Student: What surface does this nanobody cover on its target, a bacterial anti-sigma factor antagonist?

The target is: MRFTLKKDKSGVVVVGVEGQLIVGNRQELKQKVLDALEDGSRKFVIDFSKTGYIDSSGLGVLVSLSKKIREQGGELRLAGLNADLQTLFELTKLDTLFAITRTAEEALAAF

The starting nanobody is: QVQLVESGGGLVQPGGSLRLSCAASGFTFSDYNMYWVRQPPGKGLEWVSGILAVMGIKIYADSVEGRFTIIRDNDKKMVYLQMTSLKTEDTAVYYCAKGKGVTDFLGYTYEGQGTQVTVSS

Modelled complex:
């Protein structure tokens, strides 16, 4: 289970989630994004292209981060949901809460 | 008429627990995000916690995460805030708030009188 963090040339922070986002690891994701926000970053992509599963606590972190980033004048985008996750988001209306693209490259272009 | 009626506040020692309740009426309860906000003595409103209409997703201010739990019961049109490990800085009037829209988790309105929580030795 691993979180990767890279900043692209335009200052957008891309956070990759490898494996799953669950109660046991969600605080690490939260802390990495909050640290970048404190350092002045305001544009974020969370890349789920290597993510197989997200539980309810993981969803809570995503909503909390979106709220915090928007309060600071920033923007959070999600990218790379696999077919099962995309279907889950659509059926439950989670897709209405976030700006979602097929790939992280698309999310970067949308900033 | 939107109505939100808070209850369950009281005087409690540091480290203690309380459960706040909010009875809601006058709107389609299950369609809205619901929040708890608080006003400490002499200060402005501070957002505390939320529970979304979408999937019942729970979110918390950093200062209360791990200590407070928000719960909703759509059938009874109730929101609760289970508070544990209370600190003196949790002293405030607590209000139940209704979100402005399903996708808007920044905006809210509150209507009730609130319920006083006092944490004191």

Tutor: A mostly helical face, with a hydrophobic patch around target Leu59, Val63, Leu94 and Leu97 that meets the binder's CDR2 and CDR3 loops. Beside it, binder Asp62 and Glu65 form salt bridges with basic target residues. Numbering is sequential along each chain, with no antibody scheme. Every structure and outcome here is a model's prediction, not a laboratory measurement.

Student: What happens in the first step, T103S in CDR3?

Tutor: It is predicted to be very damaging. Binder Thr103 rests against target Thr96, and with serine the model cannot place the binder reliably. The missing methyl group may support that contact.

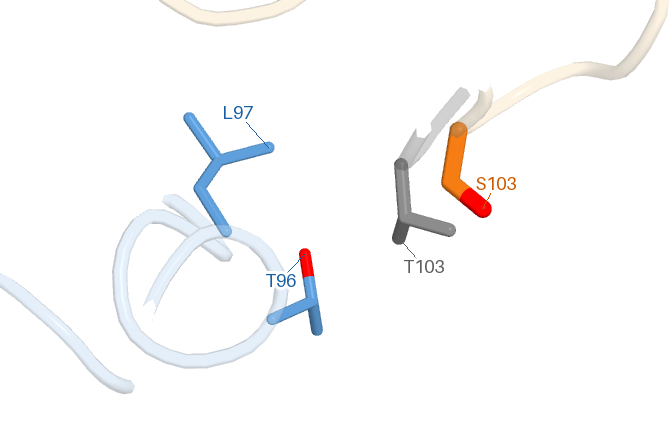
T103S overlaid on the earlier pose, with the old side chain gray, the new one orange, and target Thr96 and Leu97 blue. Throughout, dashed lines are the polar contacts of just the one model drawn; the text follows the consensus of the predictions, so the two can differ.

Student: Back on the starting design, what about L106G?

Tutor: It ranks far worse. Binder Leu106 lies against target Lys67, Arg70 and Glu71, while the glycine variant has no dependable pose. Removing the side chain probably costs packing and loosens the loop.

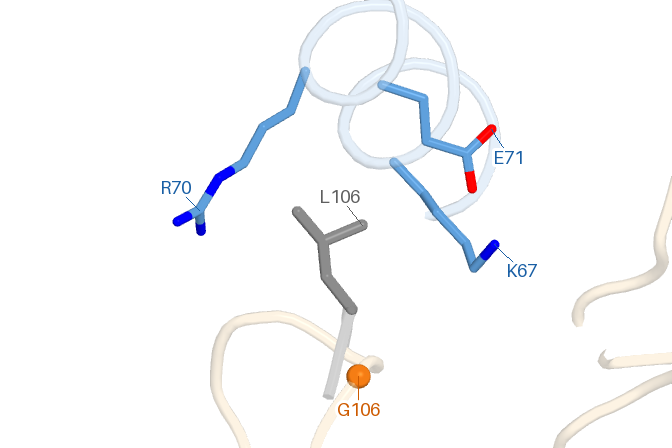
L106G beside target Lys67, Arg70 and Glu71.

Student: And V102P+T103S+L106F together?

Tutor: That ranks better and becomes the running best. Binder Phe106 keeps target Lys67 and Arg70 and reaches Val63 and Leu97, a plausible home for an aromatic ring. Binder Pro102 now meets target Thr96, which Ser103 leaves, and binder Val54 shifts from target Lys93, Leu94 and Leu97 to Thr92. No mutation earns the credit alone, but notice that one predicted to be damaging by itself can belong to a favorable set.

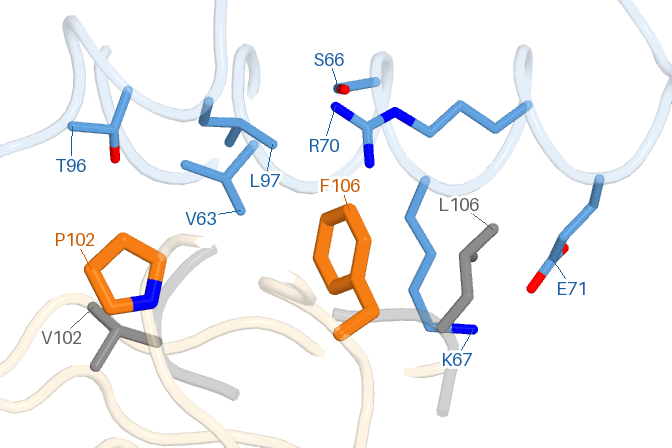
L106F and V102P with target Val63, Lys67, Arg70, Thr96 and Leu97.

Student: From there, how does D31K+I57V+S103T fare?

Tutor: Predicted affinity is much lower. Binder position 31 stays off the target, Val57 still meets target Leu59, and Thr103 only grazes target Thr96. Binder Pro102 loses target Thr96 and binder Met55 trades target Leu59 for Leu88, but these shifts hardly explain so large a drop.

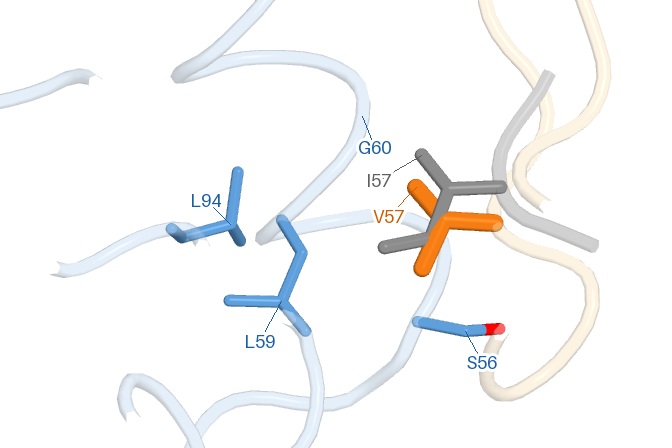
I57V near target Ser56, Leu59, Gly60 and Leu94.

Student: What does I57L+P102Q do?

Tutor: It ranks worse. Binder Leu57 keeps target Leu59 and adds Ser56, but Gln102 only brushes target Lys93 and Thr96, where proline sits against Thr96. Losing that contact or proline's stiffness may matter, though the leucine could contribute too.

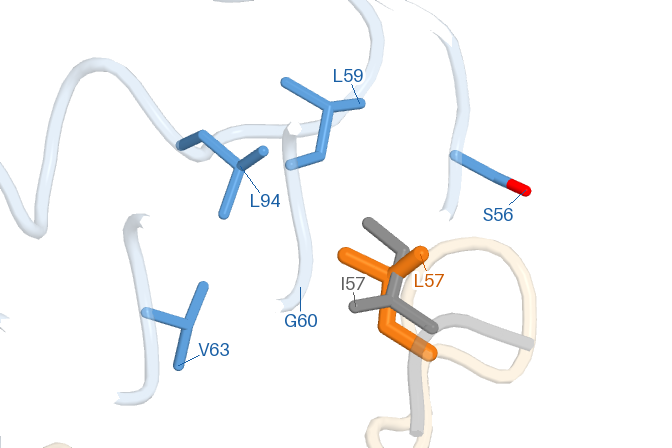
I57L among target Ser56, Leu59, Val63 and Leu94.

Student: How about I57R+I59Q+F105Y?

Tutor: By the model, it is far less likely to bind, and no trustworthy pose emerges. In the running best, binder Ile57 covers target Leu59, Ile59 covers target Gly60 and Val63, and Phe105 covers target Leu97. All three mutations bring charge or polarity to a greasy surface, which probably suits it poorly.

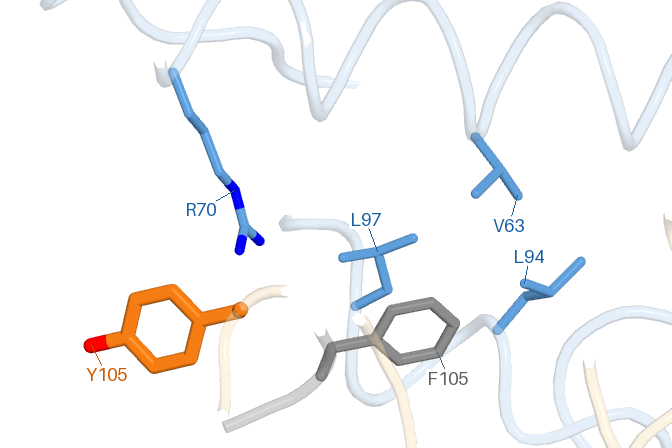
F105Y overlaid on the earlier pose, near target Val63, Arg70, Leu94 and Leu97.

Student: What comes of L52V+F106W?

Tutor: It is predicted to bind more weakly. Binder Trp106 meets the same target residues as phenylalanine, while Val52 skims target Thr92 instead of Val63 and Leu94. Binder Pro102 even gains a backbone hydrogen bond to target Thr96, so the contacts leave the decline unexplained.

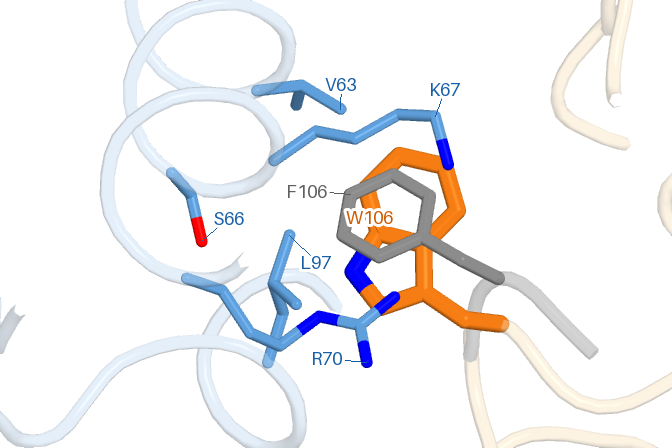
F106W beside target Val63, Lys67, Arg70 and Leu97.

Student: And M55L+G56N+K58Q, in CDR2?

Tutor: It is predicted to be tolerated, ranking about the same, so the running best stays. Binder Leu55 keeps target Thr92 but gives up methionine's contacts with Ser56 and Leu59, which suggests those are dispensable. Binder position 56 stays clear of the target, and 58 only grazes target Gly60 either way.

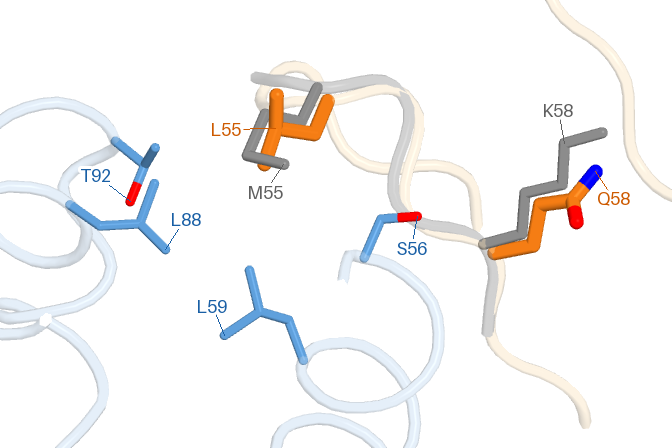
M55L and K58Q with target Ser56, Leu59, Leu88 and Thr92.

Student: What does V54Y do alone?

Tutor: It is predicted to be advantageous and is carried forward. Binder Val54 meets only target Thr92, whereas tyrosine also reaches Lys93 in the adjoining loop. Binder Met55 gains target Leu88 as well. The gain belongs to this one mutation, perhaps because a broad ring fits against lysine's long carbon chain.

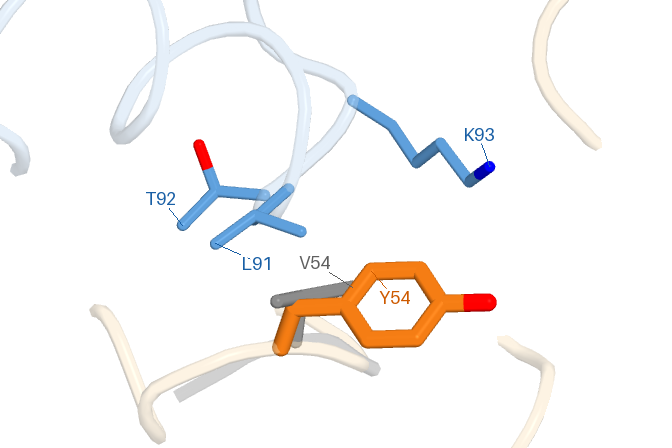
V54Y beside target Leu91, Thr92 and Lys93.

Student: With that in place, what about M55G+K58Q?

Tutor: Predicted affinity is higher, making this the running best. Binder Gly55 merely brushes target Ser56 and Thr92, giving up methionine's packing there and on Leu59 and Leu88, while Gln58 still skims target Gly60. Binder Ile57 gains target Leu94 as Phe105 loses it, and binder Pro102 leaves target Thr96. Glycine may let CDR2 settle differently, though neither mutation is isolated.

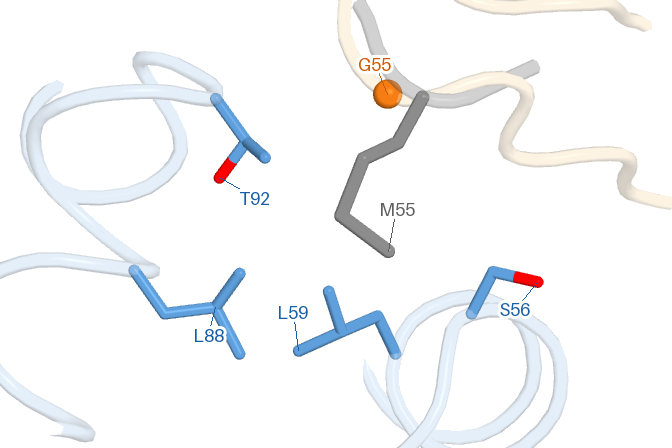
M55G near target Ser56, Leu59, Leu88 and Thr92.

Student: How does Y54Q+F106L compare?

Tutor: It ranks far worse, and the model finds no convincing arrangement. It removes the binder rings that lie against target Thr92 and Lys93 on one side and Val63, Lys67 and Leu97 on the other. Either loss could be responsible.

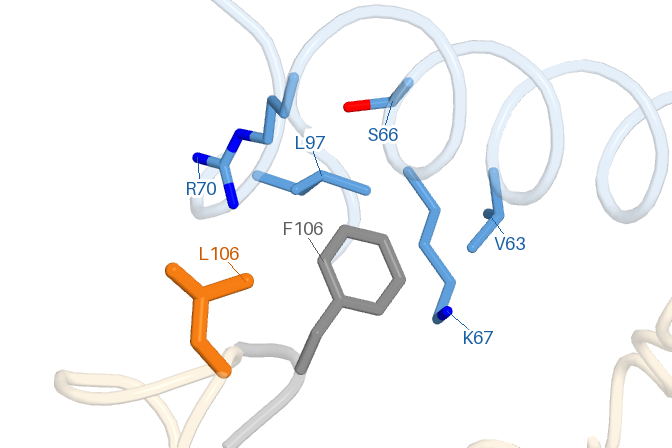
F106L overlaid on the earlier pose, beside target Val63, Lys67, Arg70 and Leu97.

Student: And Y54I+S103T+G107K?

Tutor: It is predicted to bind much more weakly. Binder Ile54 retains target Thr92 and Lys93, Thr103 grazes target Lys93 and Thr96, and Lys107, like glycine, finds no steady partner. Binder Phe106 loses target Leu97 while Phe105 regains target Leu94, so CDR3 may be shifting unfavorably, but the cause is unclear.

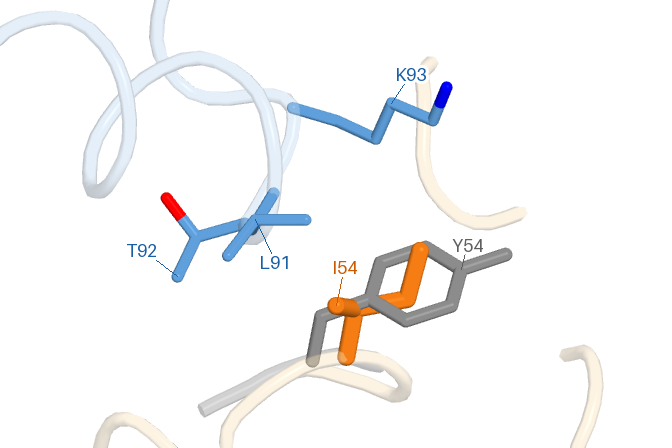
Y54I beside target Leu91, Thr92 and Lys93.

Student: What happens with G55F+I59M?

Tutor: The pair is predicted to be very damaging. Binder Phe55 gains packing against target Leu88 and Thr92, but Met59 keeps only target Val63, losing Gly60, and binder Ile57 loses target Leu94. One reading is that added contact at the edge cannot repay a poorer fit at the center.

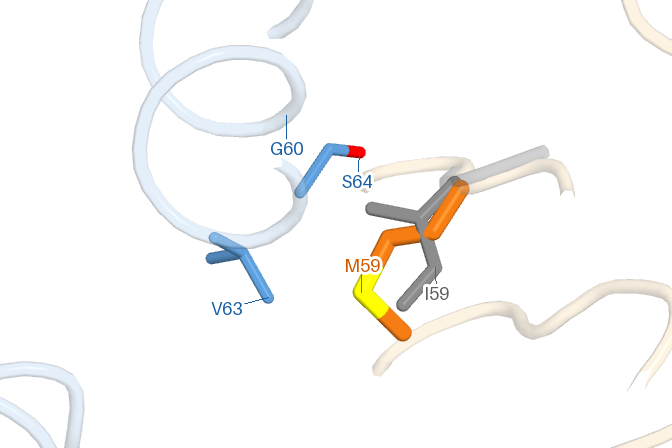
I59M near target Gly60, Val63 and Ser64.

Student: What about I57V+I59F+F106P?

Tutor: It ranks far worse, with the binder's placement uncertain. Valine shortens the side chain touching target Leu59, Thr92 and Leu94, phenylalanine may crowd the helix at target Gly60, and proline removes the ring against target Val63, Lys67 and Leu97. All are nonpolar, so shape appears to matter too.

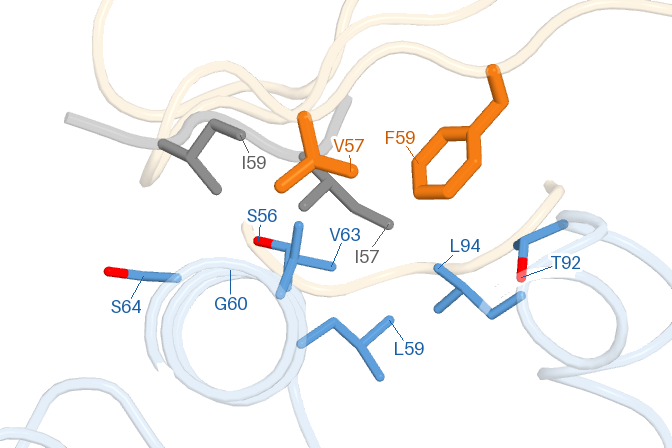
I57V and I59F with target Leu59, Gly60, Val63, Thr92 and Leu94.

Student: How does F105T+F106Y fare?

Tutor: It is much less likely to bind, by the model, which settles on no reliable pose. Both binder phenylalanines touch target Leu97 in the running best. Threonine offers less nonpolar surface, and tyrosine may bury a hydroxyl without a partner, but this step cannot separate those effects.

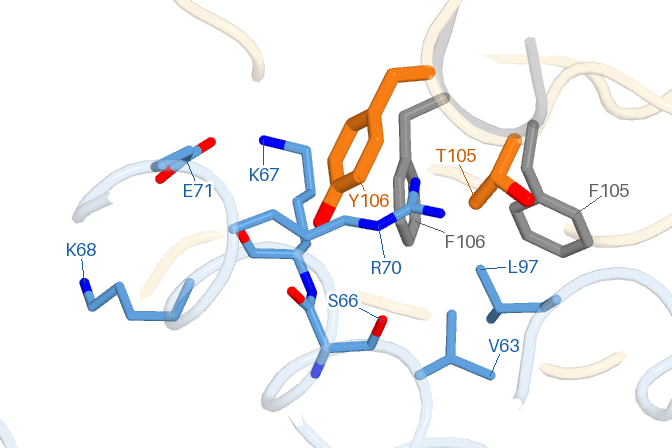
F106Y and F105T overlaid on the earlier pose, near target Val63, Lys67, Arg70 and Leu97.

Student: And Y54N+I57L+F106L?

Tutor: Predicted affinity is far lower, and the pose is too uncertain to read contacts from. The binder loses its rings beside target Lys93 and Val63, and the side chain over target Leu59 changes its branching. Reduced aromatic packing is a plausible cause, as with Y54Q+F106L.

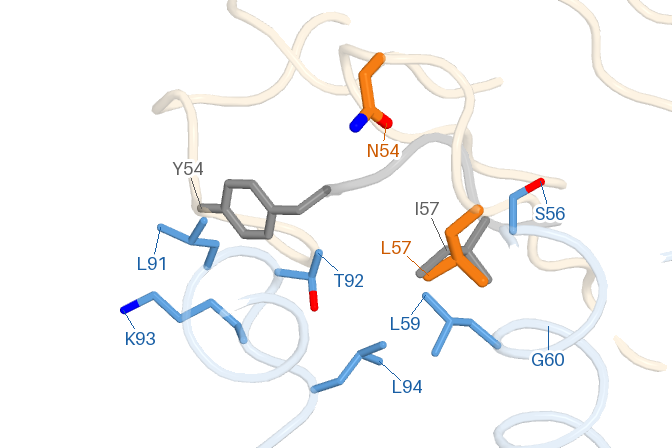
I57L and Y54N with target Leu59, Thr92, Lys93 and Leu94.

Student: What does L52W do?

Tutor: It ranks far worse. Binder Leu52 sits against target Val63, whereas tryptophan meets Leu94 instead. The bulky ring probably cannot fit where leucine does.

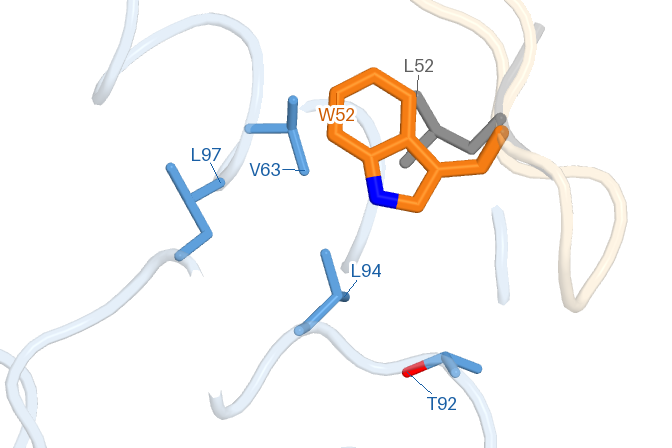
L52W among target Val63, Thr92, Leu94 and Leu97.

Student: Which design is best overall?

Tutor: The one carrying V54Y+M55G+K58Q+V102P+T103S+L106F. It ranks far better than the start, and its interface is predicted with confidence.

Its sequence is: QVQLVESGGGLVQPGGSLRLSCAASGFTFSDYNMYWVRQPPGKGLEWVSGILAYGGIQIYADSVEGRFTIIRDNDKKMVYLQMTSLKTEDTAVYYCAKGKGPSDFFGYTYEGQGTQVTVSS

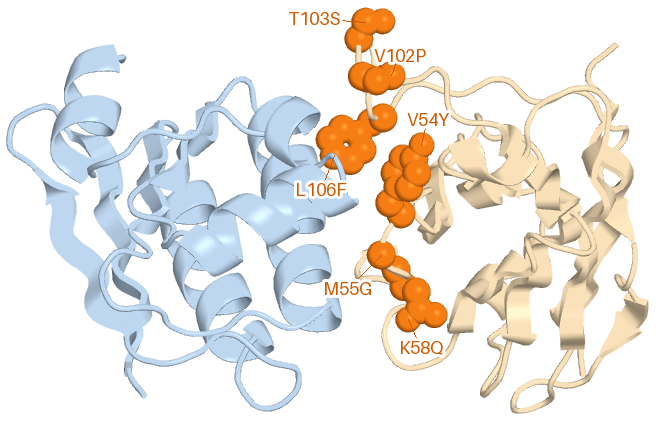
The whole final complex, with the target pale blue, the binder pale orange and the side chains that differ from the start as orange spheres.

Student: So what does this target want from a binder?

Tutor: The predictions favor closely fitted hydrophobic side chains at the center: binder Leu52 on target Val63, Ile57 on target Leu59, Thr92 and Leu94, and Ile59 on target Gly60 and Val63. They favor aromatic rings on either side, with binder Tyr54 against target Thr92 and Lys93, Phe105 against target Leu97, and Phe106 against target Val63, Lys67 and Leu97.

At the basic rim, binder Asp62 pairs with target Lys30 and Lys68, while binder Glu65 pairs with target Arg26 and Lys30 and hydrogen bonds to Gln27. Binder Trp47 rests on target Lys67. Those three binder positions are never mutated, so their value is inferred from the modelled contacts alone.

The predictions disfavor tryptophan at binder position 52 and glycine at 106. They also disfavor combinations that put polar groups on the hydrophobic patch, reshape the two isoleucines, or replace the rings at 54, 105 and 106, although individual blame there is uncertain. Binder Gly55, Gln58, Pro102 and Ser103 arrive in favored combinations yet end with little contact, so the predictions seem to reward how the loops fit as a whole more than added contact at every position.